The target is a bacterial protein of the glutaredoxin family, and the binder is a nanobody.

Target sequence: MNIAIYKKTGCPWAAAVAAFLKAQDIPFEERDMTQNPDFKREVEEKSGQSKSPTLIIDGEVLPNASVEQVFEVLQKKK

Starting nanobody: QVQLQESGGGLVQAGGSLRLSCAASGGTSGIYAVGWFRQAPGKEREFVAASLLRYGITYYADSVRGRFTISRDNAKNTVYLEMNSLKPEDTAVYYCAALQGDIDMFLIPEGYDFWGQGTQVTVSS

In silico complex, binder last:
Amino acid sequence: MNIAIYKKTGCPWAAAVAAFLKAQDIPFEERDMTQNPDFKREVEEKSGQSKSPTLIIDGEVLPNASVEQVFEVLQKKK
Amino acid sequence: QVQLQESGGGLVQAGGSLRLSCAASGGTSGIYAVGWFRQAPGKEREFVAASLLRYGITYYADSVRGRFTISRDNAKNTVYLEMNSLKPEDTAVYYCAALQGDIDMFLIPEGYDFWGQGTQVTVSS
């Protein structure tokens, strides 16, 4: 499973999703768009937007992702 | 309306253990998470650990991971924080809190709707 989190520095919603994944030992990459504008361009190219957080889970895009949406996507992949 | 009461704080030597209790009374339906926060003098209240009841998972701050454990006794409506390998830097007032609103806010105090009064933990060297 490949998970990327595109986020703005200090975003509490991104932190909540990251903590939710960490608590389950699910690996992910964080891509901070504030610190590296290339990540903002990447997520815009892949999804047409750059809201924080945007998750890409095995190619599925979750713009403005919440813990509940991430939970639901993970349940479908079981 | 849920009411929370902490107990179990006290003075302990470094390396020691304590178990904090958070007893809930009143209506507890709709509580999505129970969190523990702590506040040292002159510092802001900081996240320690949370039980995300809706998802059956727990999350710990990096500073306590591996040393602290959350558990529950549903018959008593009580959540526990087992604290092991205590360090002087763990000295703080510990608060339990219940989250009924937005689960995406579980890492910050502003996301929690109900709070206990706090219990002092002092770790001497």

The site is largely helical, with small alanines lying among bulkier target residues such as W13, F20, V67 and F71. The binder meets it with two loops, CDR2 (R54, Y55, I57, Y59) and CDR3 (I103 through L107). Numbering runs sequentially along each chain and follows no antibody scheme.

All structures here are predicted, and each verdict on binding is computed from them, not measured. Every candidate carries mutations in the binder and is compared with the template, the best design so far.

## Candidate 1

Is I57G + L107F predicted to compromise binding?

Result: Yes, severely, and no reliable pose emerges. In the template, I57 rests against target F20 and Q24, while L107 covers target A15 and A19. Glycine removes the first side chain, and a rigid ring may fit poorly over the alanines. Either could be responsible.

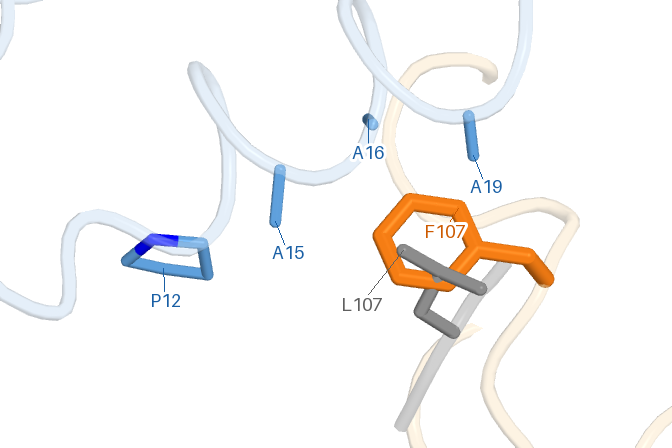
L107F near target P12, A15, A16 and A19, with the old side chain gray, the new one orange and target residues blue. These views use one predicted model apiece and draw its polar contacts as dashes; the text counts only contacts that most of the models share.

## Candidate 2

Is Y55F + I57T + D104R expected to bind less or more avidly?

Result: Far less avidly, with no dependable pose. Y55F removes the hydroxyl that bonds to target E68, and I57T adds polarity beside target F20. D104 hydrogen-bonds to the backbone of target V67, and a long, positive arginine is unlikely to substitute.

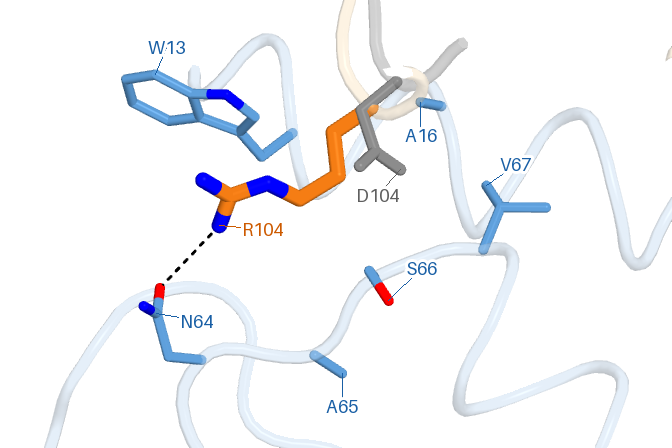
D104R beside target W13, S66 and V67.

## Candidate 3

Would D104Y + F106Y tighten or loosen the predicted grip?

Result: Loosen it greatly, leaving the placement uncertain. A bulky ring replaces the compact aspartate by target W13, S66 and V67. F106, which lies on target A16 and A19, gains a hydroxyl that their methyl groups cannot satisfy.

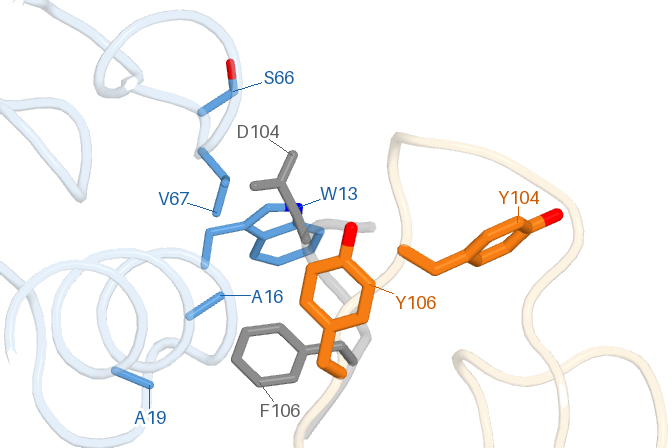
D104Y + F106Y overlaid on the template's pose, near target W13, A16, A19 and V67.

## Candidate 4

Judge I57V + D104F: does predicted binding drop?

Result: Yes, sharply, and the pose is unresolved. Valine only trims the side chain facing target F20 and Q24. Phenylalanine cannot make the side-chain hydrogen bond available to D104, so it is the likelier cause.

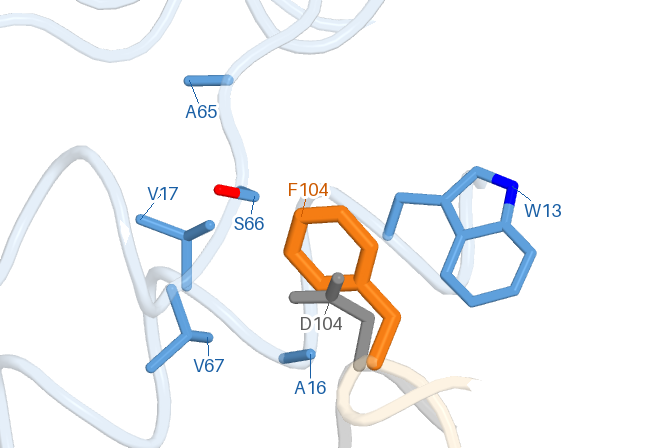
D104F beside target W13, S66 and V67.

## Candidate 5

Does L52V + I57M compromise modelled binding?

Result: Yes, badly, with no trustworthy pose. L52 only grazes target F20, and I57 sits against it. Both replacements stay hydrophobic, so shape may matter here, though the contacts do not explain so large a loss.

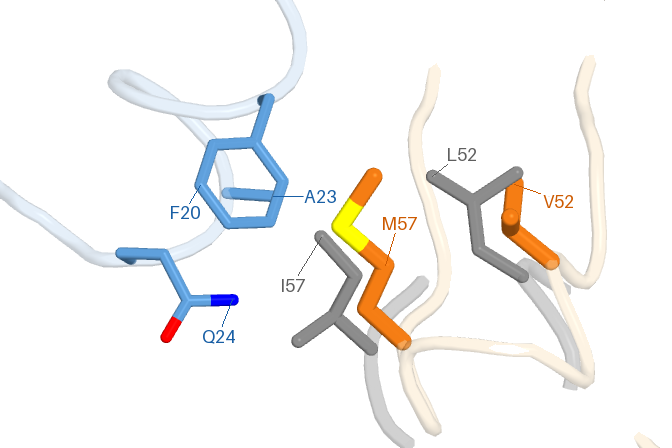
L52V + I57M near target F20, A23 and Q24.

## Candidate 6

Is R54M + F106Y + L107I predicted to bind less or more avidly?

Result: Much less avidly, and its position is in doubt. Neutral methionine cannot keep R54's salt bridge with target E68. The other mutations add a hydroxyl and shift a branch point over target A15, A16 and A19, possibly spoiling a close fit.

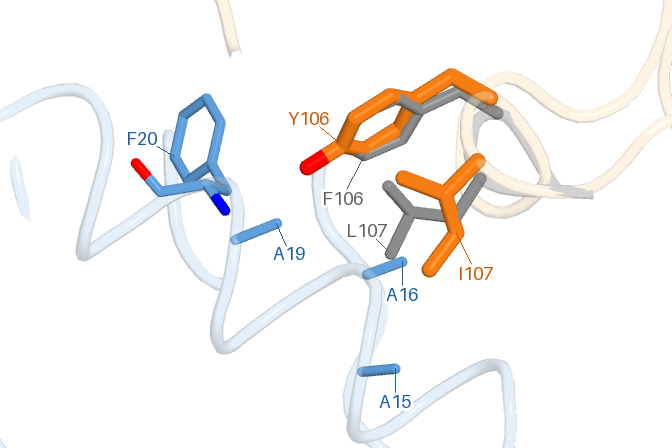
F106Y + L107I overlaid on the template's pose, near target A15, A16 and A19.

## Candidate 7

Would L52F + Y55E + D104N tighten or loosen the computed grip?

Result: Loosen it drastically, with no credible pose. Y55E trades a ring lying on target F20, V67 and F71 for a negative charge near target E68. L52F adds bulk and D104N removes a charge, so asparagine's own effect remains unknown.

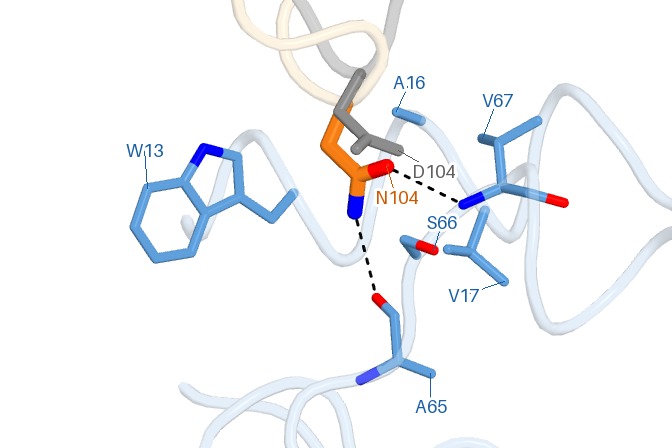
D104N beside target W13, S66 and V67.

## Candidate 8

Judge Y32K + L53F + I57V: does predicted binding drop?

Result: No, it climbs, and this becomes the template. V57 keeps isoleucine's contacts with target F20 and Q24, and binder R54 now also leans on target F71. Positions 32 (in CDR1) and 53 make no lasting target contact before or after, so any benefit from them may be indirect. No single mutation can be credited, but valine's acceptance here strengthens the suspicion of D104F in candidate 4.

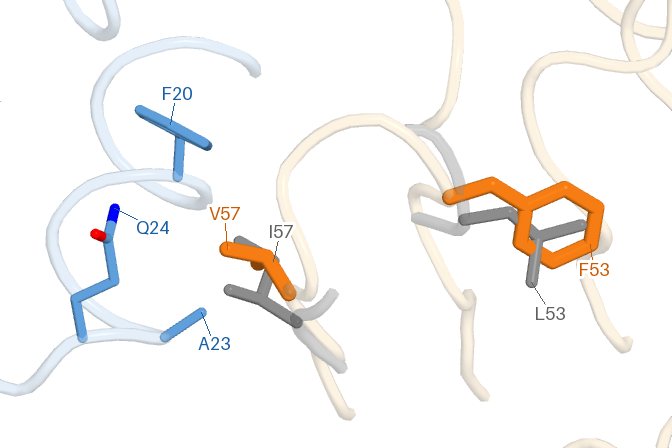
L53F + I57V, shown with target F20, A23 and Q24.

## Candidate 9

Is F106Y + L107Y predicted to compromise binding?

Result: Yes, heavily, and no pose is reliable. Two hydroxyl-bearing rings replace the nonpolar cover over target A15, A16 and A19. Alanine side chains offer no hydrogen bonds, so extra polarity and bulk probably both cost something.

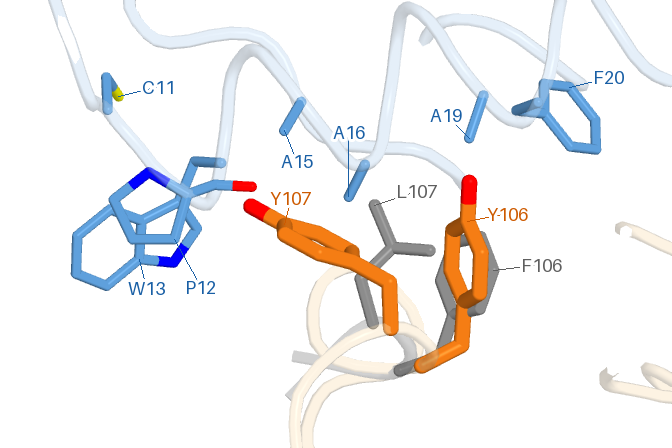
F106Y + L107Y overlaid on the template's pose, near target A15, A16 and A19.

## Candidate 10

Is Y55F + V57S + D104Y expected to bind less or more avidly?

Result: Far less avidly, without a settled pose. The mutations remove the groups that hydrogen-bond to target E68 and V67, while serine offers target F20 less nonpolar surface than valine does.

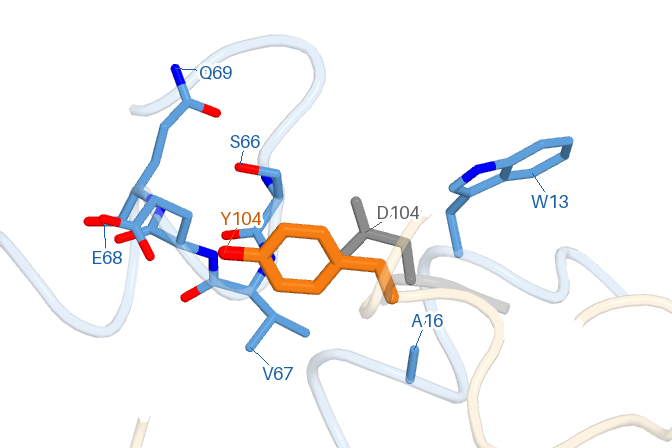
D104Y overlaid on the template's pose, near target W13, S66 and V67.

## Candidate 11

Would M105F + I108L tighten or loosen the predicted grip?

Result: Tighten it, and both mutations join the template. M105 touches only target W13, whereas F105 reaches P12 as well. Aromatic rings pack well against proline and tryptophan, which plausibly explains the gain. However, L108 also brushes target P12, where I108 had no steady contact, and binder I103 regains its contact with target V67.

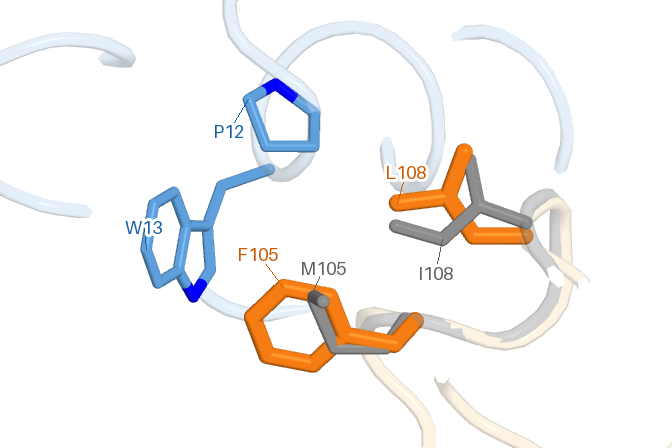
M105F + I108L beside target P12 and W13.

## Candidate 12

Judge F105K + L108I: does computed binding drop?

Result: Yes, it drops. K105 loses the ring's contacts with target P12 and W13, and I108 loses the light touch on P12. A flexible, charged lysine probably favors water over this nonpolar patch.

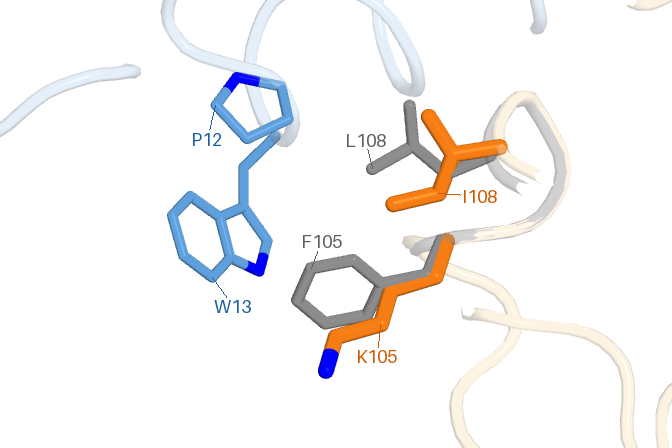
F105K + L108I near target P12 and W13.

## Candidate 13

Does Y55E + F106W + L107S compromise modelled binding?

Result: Yes, severely, and the placement is unreliable. Glutamate again risks repelling target E68. Tryptophan may crowd target A16 and A19, while serine withdraws leucine's hydrophobic cover from A15 and A19.

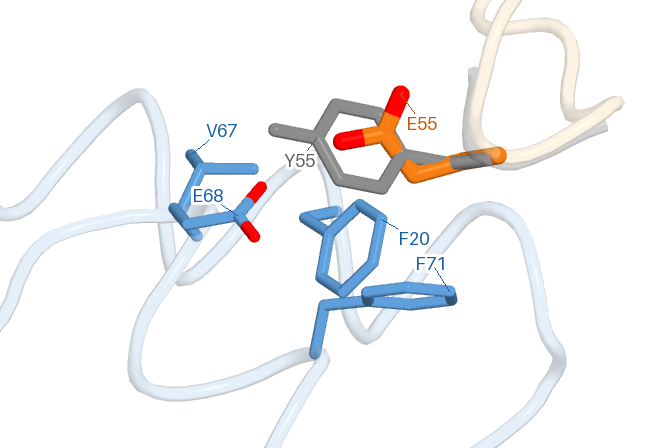
Y55E overlaid on the template's pose, near target F20, V67, E68 and F71.

## Candidate 14

Is Y59R + D104G + F106V predicted to bind less or more avidly?

Result: Much less avidly, with no convincing pose. Y59 lies across target A19, K22 and A23, where arginine would bring like charges together. Glycine deletes D104's carboxylate, and valine may be too short to replace F106 on the helix.

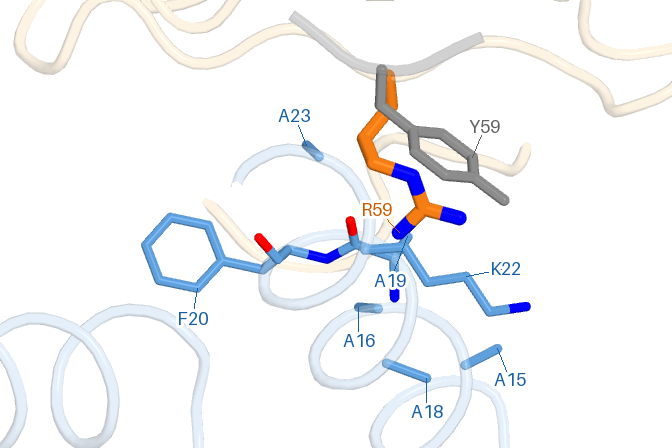
Y59R overlaid on the template's pose, near target A19, K22 and A23.

## Candidate 15

Would Y55F + D104Y tighten or loosen the expected grip?

Result: Loosen it greatly, leaving the pose uncertain. Candidate 10 carries the same pair, but here V57 is intact and the loss is still large. The groups bonding to target E68 and V67 are both replaced, so their contributions cannot be separated.

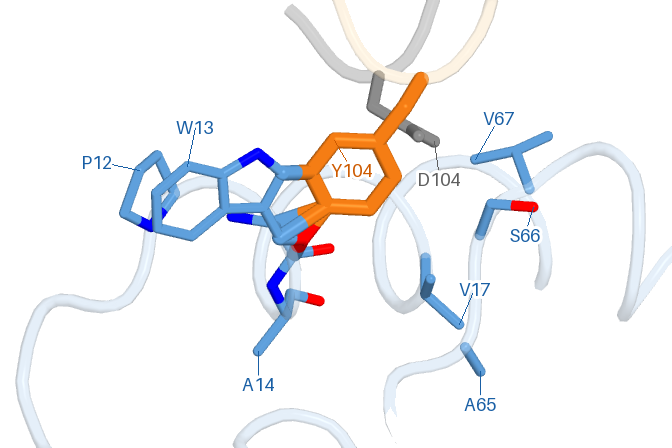
D104Y near target W13, S66 and V67.

## Candidate 16

Judge D104L + F106L: does predicted binding drop?

Result: Yes, steeply, with no dependable pose. Leucine resembles aspartate in shape, but its side chain cannot bond to the backbone of target V67. At 106, it keeps the hydrophobicity but gives up the flat ring over target A16 and A19.

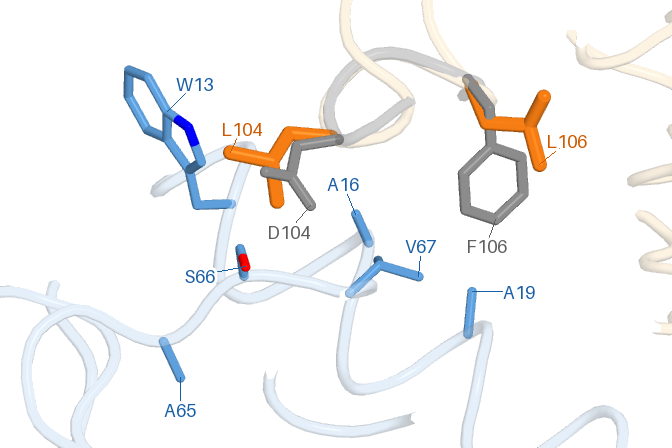
D104L + F106L overlaid on the template's pose, near target W13, A16, A19 and V67.

## Candidate 17

Is F106L + L107V predicted to compromise binding?

Result: Yes, badly, and the pose is unresolved. Both side chains shrink while staying nonpolar. Target A15, A16 and A19 protrude very little, so the binder probably has to supply the bulk that fills this space.

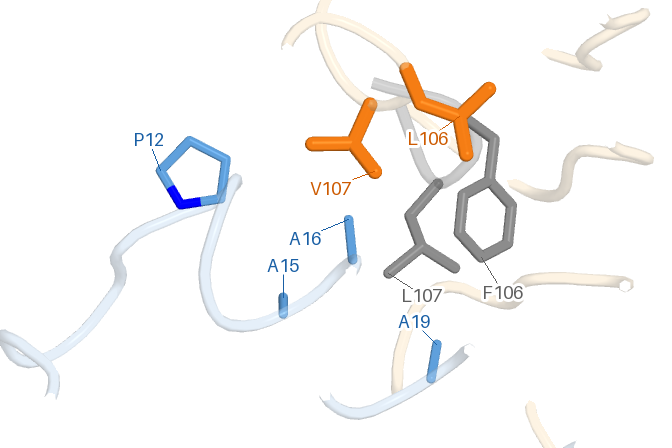
F106L + L107V near target A15, A16 and A19.

## Candidate 18

Is D102G + L107M expected to bind less or more avidly?

Result: Far less avidly. M107 still covers target A15 and A19, and G102 loses only a faint contact with target W13, but the interface shifts elsewhere. Binder R54 loses its salt bridge to target E68 and its contact with F71, and Y55 leaves target V67. New contacts, from binder K32 (a salt bridge) and I103 to target E68 and from L52 to target F20, apparently do not compensate. Glycine may loosen CDR3.

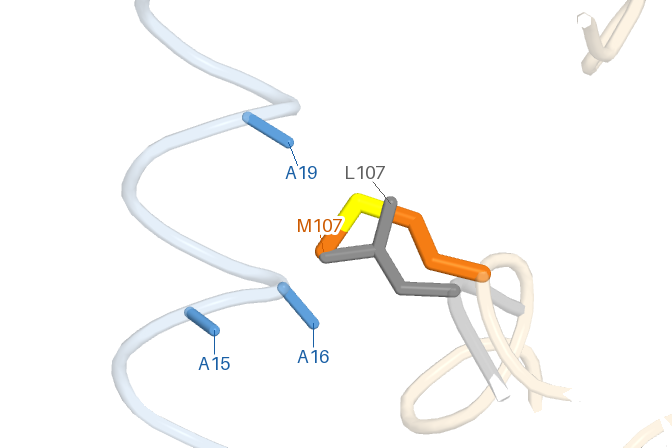
L107M beside target A15, A16 and A19.

## Candidate 19

Would Y55L + D102N + L108F tighten or loosen the predicted grip?

Result: Loosen it greatly. L55 retains target F20 and F71 but loses V67 and E68, including the hydrogen bond. N102 slips away from target W13. F108 now rests on target P12 and binder I103 reaches target E68, but these additions seem too little to offset the losses.

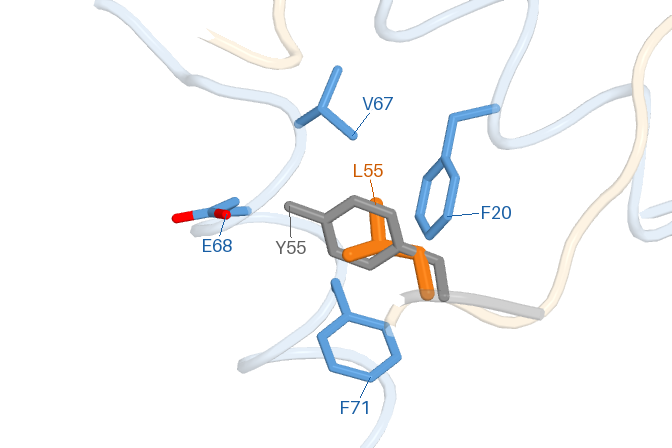
Y55L near target F20, V67, E68 and F71.

## The resulting design

The best design is candidate 11, carrying Y32K + L53F + I57V + M105F + I108L. Its interface is confidently modelled, and it is predicted to bind far better than the start.

Final sequence: QVQLQESGGGLVQAGGSLRLSCAASGGTSGIKAVGWFRQAPGKEREFVAASLFRYGVTYYADSVRGRFTISRDNAKNTVYLEMNSLKPEDTAVYYCAALQGDIDFFLLPEGYDFWGQGTQVTVSS

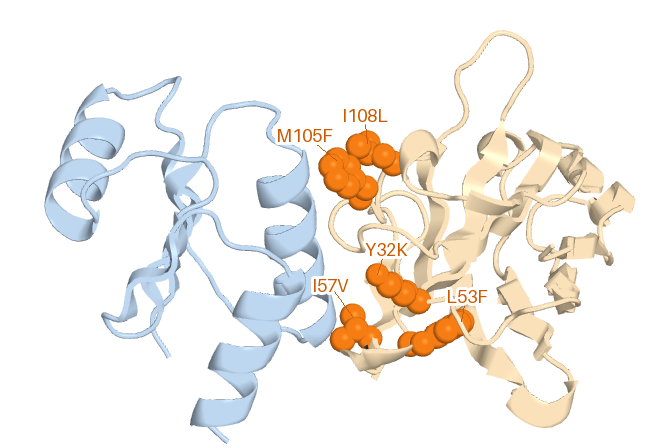
The final complex, with the target pale blue, the binder pale orange and side chains that differ from the start as orange spheres.

## What this target wants

Because mutations always come in groups here, preferences at single positions are inferences. In CDR2, the predictions favor a positive R54 paired with target E68, and a tyrosine at 55 that both bonds to E68 and covers target F20, V67 and F71. They also favor a compact, branched hydrophobe at 57 against target F20 and Q24, and Y59's ring across target A19, K22 and A23.

In CDR3, they favor nonpolar I103 on target V67, and a small hydrogen-bond acceptor, D104, at that residue's backbone. An aromatic ring at 105 suits target P12 and W13, with L108 alongside, while F106 and L107 fit the alanine patch.

The predictions argue against charge at 55 or 105, and against resizing or adding polarity to 106 and 107. Every candidate that replaces Y55, D102, D104, F106 or L107 is predicted to bind far worse, even when the substitution looks conservative.